Minibinder variants against the sensory transduction regulator

The target was the sensory transduction regulator: MASPEIEDGPDGPPAGPGRALRPLTGELIAAVLRTRGYAVSVDPQGRLLGRWDDSLIWFLRMGAAGEILQVRTVATPTFPIEYVPTLHAFCNSWNHDRYWPKAFVHVDDDGRALVCGEVITDLERGVTPHQLDQLLDCGISTGCQLAAAVGQLAGGARP

The starting design, a 94-residue minibinder, was the first baseline: NKFEGYDELSLEIISKEYVELILRYGDEDVEEEFEEVVEAIEDYAEKNKDDKKKLEKAVRLLSRMLRIDYEVLSEKVKELLEEVISKYIEILKQ

Modelled complex:
């Protein structure tokens, strides 16, 4: 492909599509994830997700205009509700030692406990595809690290 | 308490709202109301401590509120949440 350079006027737009600030959209997130070669799908609520060895990871937009990127990891192991204090201690230790993701315990409607992680980024001013690629990679990589640690914890805990 | 007497559905809605508010705006006023929500859930759990499903719901709501990390909630509030959750977990184990 030829390297198209857009001849800009005096107030010209930024060079190249990878450098232009764009609103955060589901379409942009999906495009960047697919460019990395990830298989992504959509859940029944229309939320974008992918599967990794020890987790499912959702790519969510929050805020009034959908301007907040939330990469949410849900580690695969589940625990009986009696483990909630142990899981909180695990999450507290993780959060003291690590900047990302922020780990927390989720208890579902069946009383089963799960460990989740979130990386939240306010993109009110927009994002370039390159910046979004880095944010998604960071969220996925750190989320996978959390999920692997939860897997080790679950190896010692049986339902 | 501002949320005293809230039913199960109302507590689920308001607890979710205050998790989002404190994550986005976490100031002293929001934290005070957050604590009032915790107290309302505790009152609900205490009134329903013989109903396993309602206690599990209360623990679920409290655990959602405890997901807030150290830099947003004071250590006192985190310790209170952990203590209340552990109390009802012990009841559920019976």
């Amino acid at each position: 492909m030829a390297s198209p350079e857009i001849e800009d006027g005096p107030d010209g737009p930024p060079a190249g599509p990878g450098r232009a600030l764009r609103p955060l959209t589901g379409e942009l997130i999906a495009a960047v994830l697919r460019t990395r070669g990830y298989a992504v799908s959509v859940d029944p609520q229309g939320r974008l997700l992918g599967r990794w060895d020890d987790s499912l990871i959702w790519f969510l937009r929050m805020g009034a205009a959908g301007e907040i990127l939330q990469v949410r990891t849900v580690a695969t192991p589940t625990f009986p509700i009696e483990y909630v204090p142990t899981l909180h201690a695990f999450c507290n230790s993780w959060n003291h030692d690590r900047y990302w993701p922020k780990a927390f315990v989720h208890v579902d409607d069946d009383g089963r406990a799960l460990v989740c992680g979130e990386v939240i980024t306010d993109l009110e001013r927009g994002v370039t595809p390159h910046q979004l690629d880095q944010l998604l990679d960071c969220g996925i990589s750190t989320g996978c690290q959390l999920a692997a640690a939860v897997g080790q914890l679950a190896g010692g805990a049986r339902p | 308490n501002k949320f005293e007497g809230y039913d199960e559905l109302s507590l689920e809605i308001i607890s979710k709202e205050y998790v989002e508010l404190i994550l986005r705006y976490g100031d002293e006023d929001v934290e005070e109301e957050f604590e009032e929500v915790v107290e309302a859930i505790e009152d609900y759990a205490e009134k329903n401590k013989d109903d396993k499903k309602k206690l599990e719901k209360a623990v679920r709501l409290l655990s959602r509120m405890l997901r807030i990390d150290y830099e947003v909630l004071s250590e006192k509030v985190k310790e209170l949440l952990e203590e209340v959750i552990s109390k009802y977990i012990e009841i559920l184990k019976q």

All structures and changes in binding described here were predicted by computation, not measured.

The first variant was R67→F/E82→H. Binder R67, on helix 3, lay against target F104 and formed a salt bridge with target E118, close to the like charge of target R72. Binder E82, on helix 4, hydrogen-bonded to target N92. All told, the variant was predicted to bind more weakly. It could not be placed reliably on the target, so blaming the lost polar contacts is only an inference.

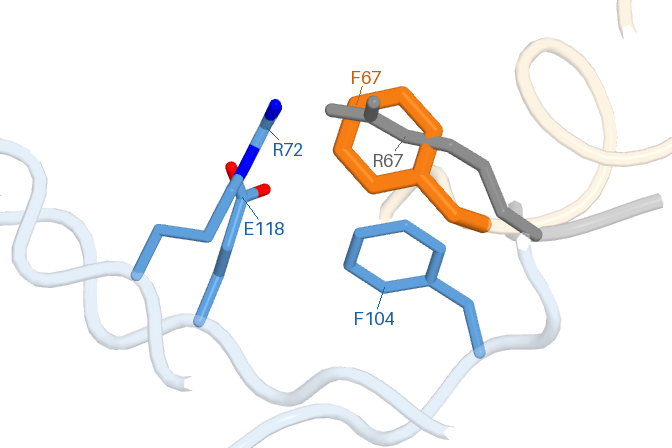
R67→F, with the old side chain in gray, the new one in orange, and target R72, F104 and E118 in blue. Here and below, any dashes link polar atoms that lie close in one sampled model; a bond that most other predictions lack is treated as absent in the text.

E82→N/I89→Y changed binder E82 along with I89, which rested on target I81, E82 and P85 from helix 4. The predicted call was worse. The new contacts were uncertain, but tyrosine may have been too bulky for that patch, or asparagine too short to reach target N92.

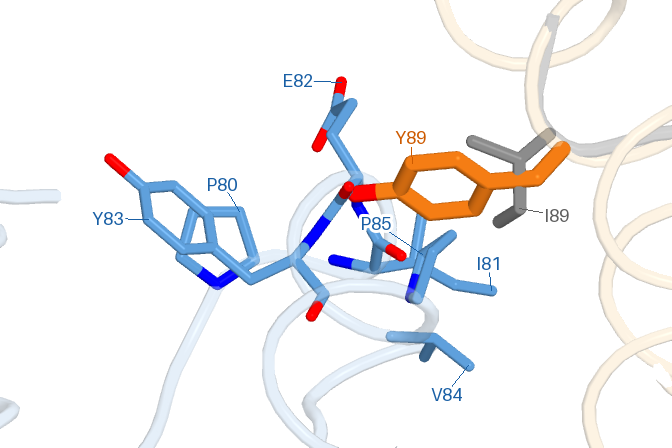
I89→Y, laid onto the earlier design's pose, with target P80 through P85.

R67→K/E82→H kept a positive charge facing target E118 and again replaced the binder's partner for target N92. In the prediction, it looked like a worse binder than the baseline. No dependable pose emerged. Keeping the charge did not rescue the pair, though the histidine could have been responsible both times.

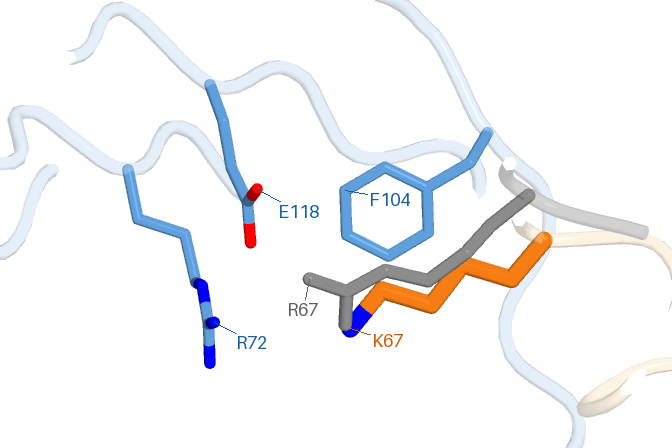
R67→K beside target R72, F104 and E118.

R24→N/R67→W altered a helix 1 arginine that grazed target G63 and I68, and the arginine beside target F104 and E118. With these edits, affinity was expected to fall. The binding geometry was unresolved; tryptophan could not keep the salt bridge and may also have crowded the target's strand.

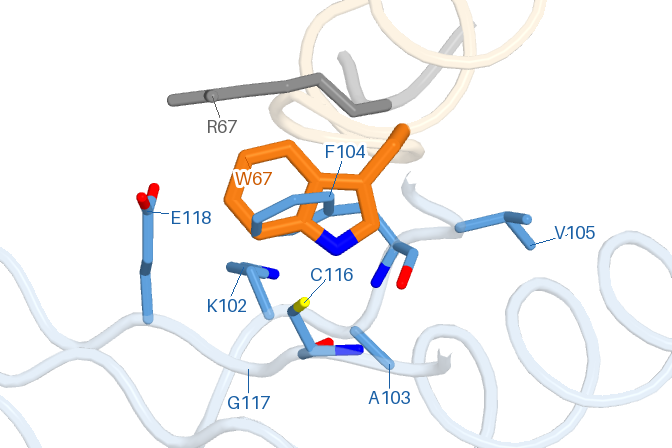
R67→W, laid onto the earlier design's pose, near target F104, V105 and E118.

R60→M/L66→Y edited helix 3, where R60 lay along target V107 and D108 and paired with target D109, and L66 leaned on target H88. Here the modelled binder ended up binding about as well as before, and the baseline stayed. Without a trustworthy pose, the contacts could not explain why giving up a salt bridge came at no evident cost.

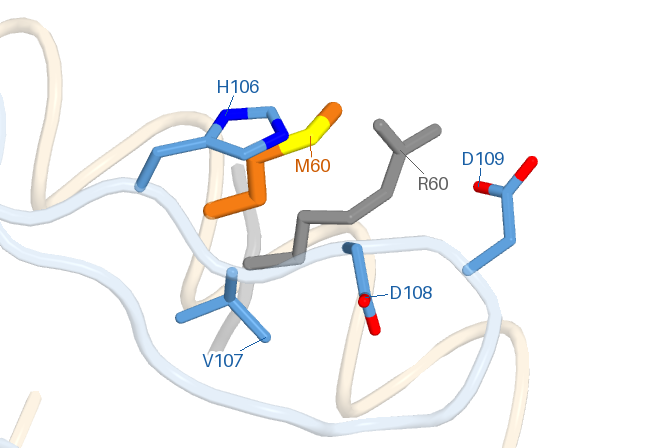
R60→M beside target H106, V107, D108 and D109.

L66→S/L92→W shrank the leucine against target H88 and enlarged a helix 4 leucine that just reached target I81. The computed binding call was a loss. Placement was uncertain, but serine would offer the histidine ring little surface, and tryptophan may have fitted poorly.

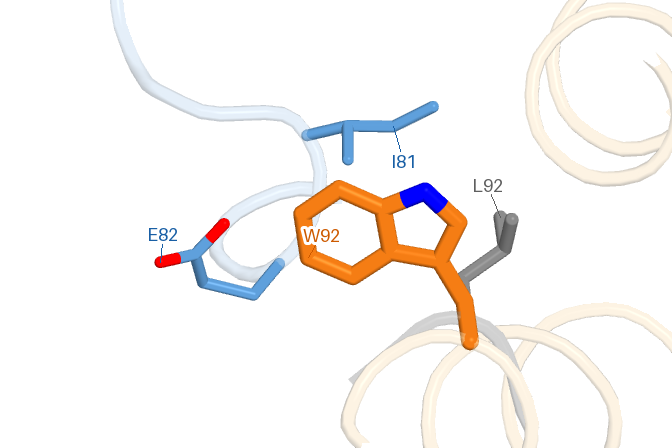
L92→W beside target I81 and E82.

E20→W/I85→Q replaced a helix 1 glutamate with no consistent target contact and a helix 4 isoleucine that touched target H88. Overall, the variant was predicted to bind more weakly. Its contacts could not be established, although a polar glutamine plausibly removed useful nonpolar cover from that histidine.

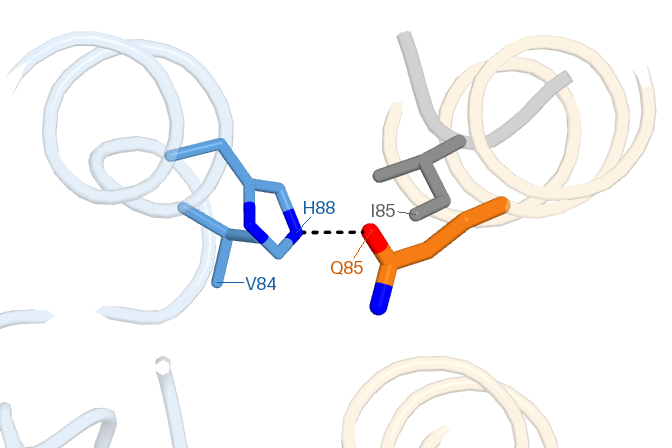
I85→Q beside target V84 and H88.

R67→S/Y70→D removed the arginine between target F104, E118 and R72, and a loop tyrosine that both lay against and hydrogen-bonded to target N92. The modelled variant looked like a better binder than the baseline and took its place. Binder S67 hydrogen-bonded to the backbone of target V105, binder S63 gained a hydrogen bond to target H88, and binder D70 only brushed target N92. A small serine may have let helix 3 settle against the strand while relieving repulsion from target R72, though neither edit was tested alone.

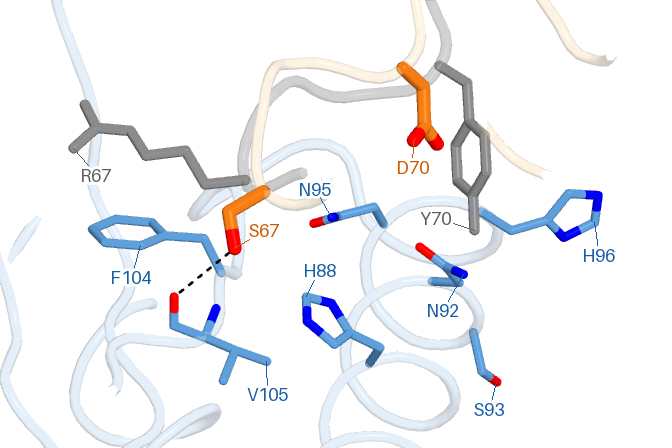
R67→S/Y70→D with target H88, N92, F104 and V105.

S63→E/S86→M changed the helix 3 serine now bonded to target H88 and a helix 4 serine at the edge of target P85. With this pair, affinity was expected to fall sharply. No reliable complex was obtained. A likely reason was that glutamate put length and charge into a confined part of the interface.

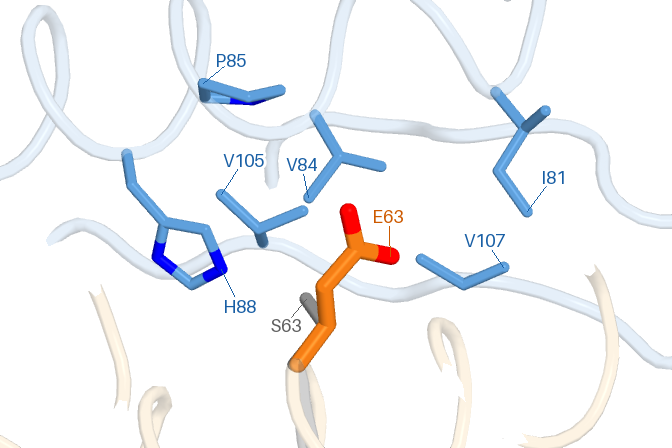
S63→E, laid onto the earlier design's pose, among target V84, H88, V105 and V107.

D50→L/R60→E replaced a loop aspartate with no lasting target contact and the arginine that touched target V107 and paired with target D109. The binder ended up with far worse predicted binding. Its pose was unsettled, but reversing the charge probably turned attraction to target D109 into repulsion.

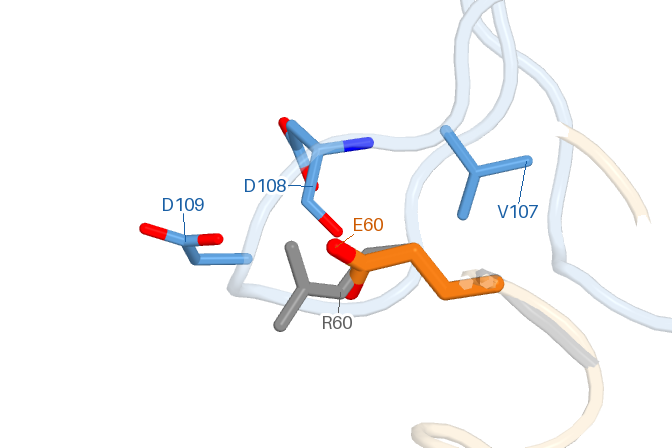
R60→E, laid onto the earlier design's pose, beside target V107, D108 and D109.

E56→D/R60→Q shortened a helix 3 glutamate resting on target I81 and neutralized the partner of target D109. The computed binding call was a large loss, with no clear placement. Losing the salt bridge may have contributed, but methionine had been tolerated there alongside L66→Y on the earlier baseline, so the shorter reach of binder D56 may also have mattered.

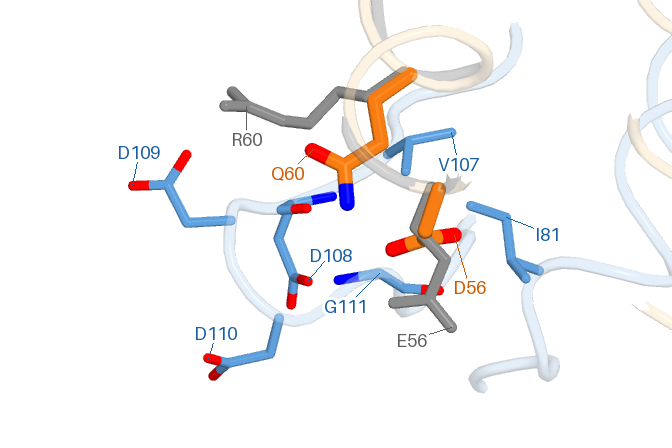
E56→D/R60→Q, laid onto the earlier design's pose, with target I81 and V107 through G111.

L23→E/E82→Q changed a helix 1 leucine that made no regular target contact and the binder glutamate that by now only skimmed target N92. All told, the variant was predicted to bind more strongly, and it became the baseline. Binder E23 formed a salt bridge with target K102, while binder Q82 had no stable partner. The new charge pair was a plausible cause, although removing the charge on helix 4 could also have helped.

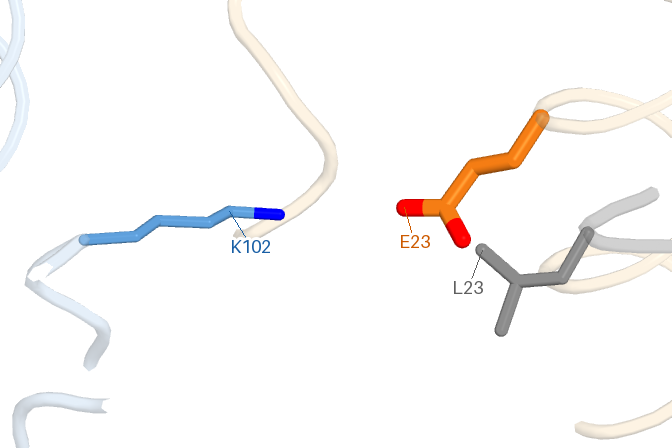
L23→E beside target K102.

D70→S/I89→W altered the loop aspartate lightly touching target N92 and the isoleucine seated on target I81, E82 and P85. The predicted call was far worse, and the new contacts could not be assigned. As with the earlier tyrosine, a large ring at binder position 89 may not have fitted against the target helix.

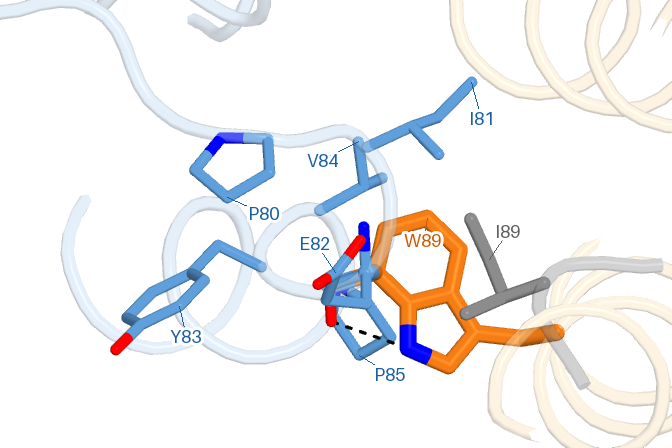
I89→W with target P80 through P85.

E56→I/D70→Y replaced the glutamate lying against target I81 and G111, and restored tyrosine where aspartate scarcely met target N92. In the prediction, this looked like a far better binder, and it became the baseline. Binder I56 sat against target G111, Y70 again covered target N92, and S67 added contact with target F104, while binder V59 lost its contact with target I81. Isoleucine probably suited the neighborhood of target D108, D109 and D110 better than another acid did, and tyrosine offered more surface than aspartate. Their shares of the gain could not be separated.

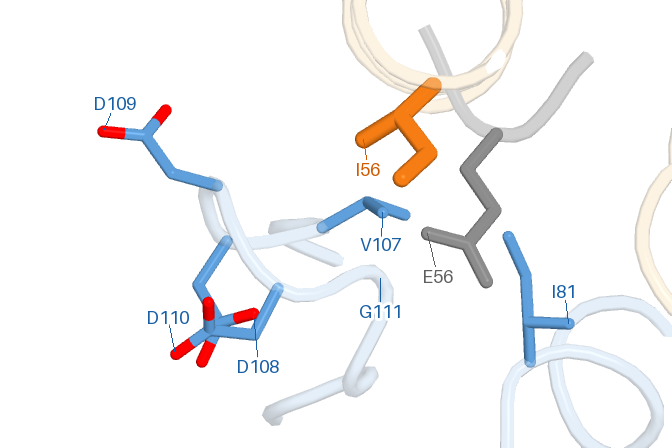
E56→I with target I81 and V107 through G111.

S63→I/R64→W edited neighbors on helix 3: a serine in light contact with target V84, H88, V105 and V107, and an arginine lying on target F104. With both edits, affinity was expected to fall. Binder I63 pressed against target V84 and V105, but W64 found no consistent partner. Binder S67 lost both its contact with target F104 and its backbone hydrogen bond, and binder I89 came away from target E82. The added bulk may have wedged the helix off the strand.

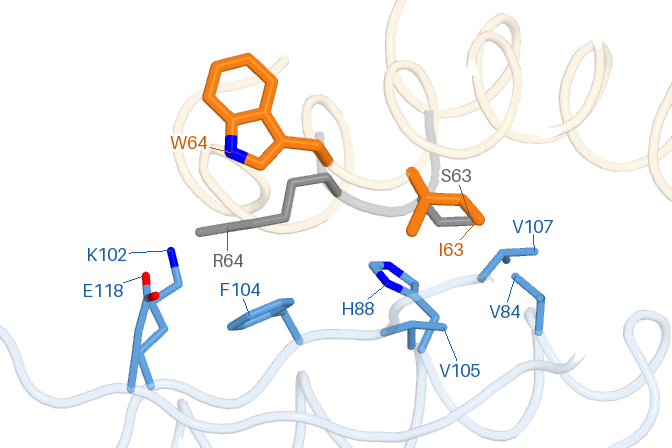
S63→I/R64→W with target V84, H88, F104, V105 and V107.

S63→I/D69→Q paired the same serine replacement with an edit to a loop aspartate that had no persistent target contact. The modelled binder ended up binding far worse. Binder I63 again met target V84 and V105, and Q69 grazed target K102. Binder S67 again lost its hydrogen bond, and I89 lost touch with target E82 and P85. The repeated disruption pointed to the shared isoleucine, whose local contacts seemed to cost better ones nearby.

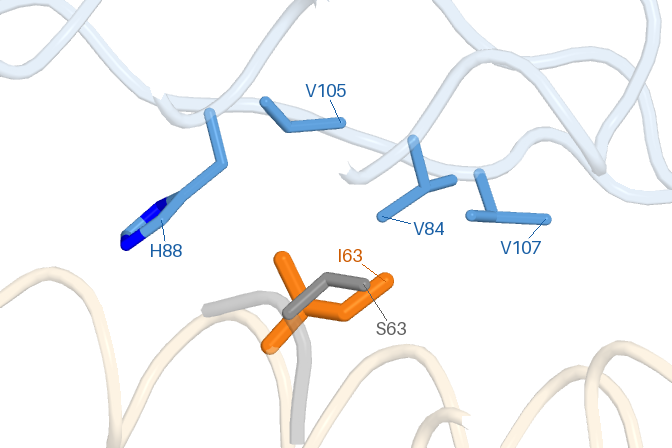
S63→I among target V84, H88, V105 and V107.

L66→H/E71→Y changed the leucine against target H88 and a loop glutamate that just reached target H96. The computed binding call was a loss. Binder H66 still lay on target H88 and Y71 made fuller contact with target H96, so the contacts did not explain the result. Histidine may simply have been too polar a substitute for leucine.

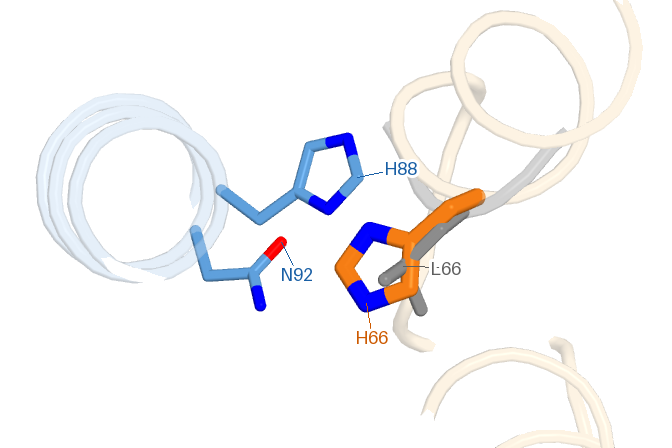
L66→H beside target H88 and N92.

The best design was the baseline established by E56→I/D70→Y, and it was predicted to bind far better than the start. It carried L23→E/E56→I/R67→S/E82→Q, with the original Y70 restored: NKFEGYDELSLEIISKEYVELIERYGDEDVEEEFEEVVEAIEDYAEKNKDDKKKLIKAVRLLSRMLSIDYEVLSEKVKELLQEVISKYIEILKQ

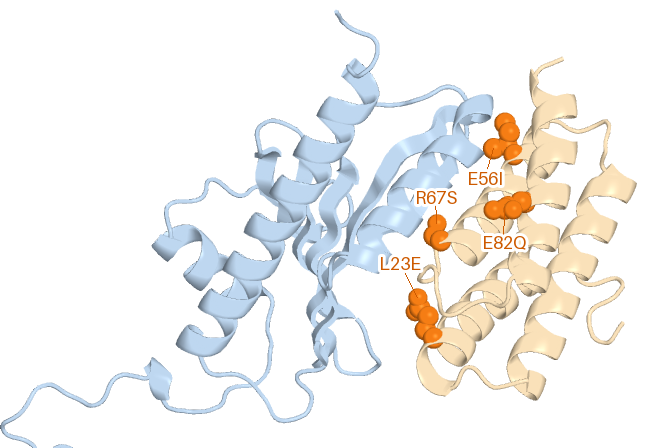
The final complex, with the target in pale blue, the binder in pale orange and the side chains that differ from the start as orange spheres.

The predictions favored a binder whose helix 3 lay close along target F104 to V107. That meant small residues at binder positions 63 and 67, with S67 bonding to the backbone of target V105, and R64 resting on target F104. Binder R60 touched target H106, bonded to the backbone of target V107 and paired with target D109. Around these, the favored side chains were nonpolar I56 against target G111, L66 against target H88 and aromatic Y70 against target N92. On helix 4, I89 covered target I81, E82, V84 and P85, flanked by L92 on target I81 and K93 on target E82. An acid at binder position 23 may have helped, though its salt bridge to target K102 was not among the final design's main contacts.

The predictions disfavored larger side chains at binder position 63, large rings at 67 or 89, an acid at 60, and serine or histidine at 66. Because every variant carried paired edits, each of these preferences remained an inference.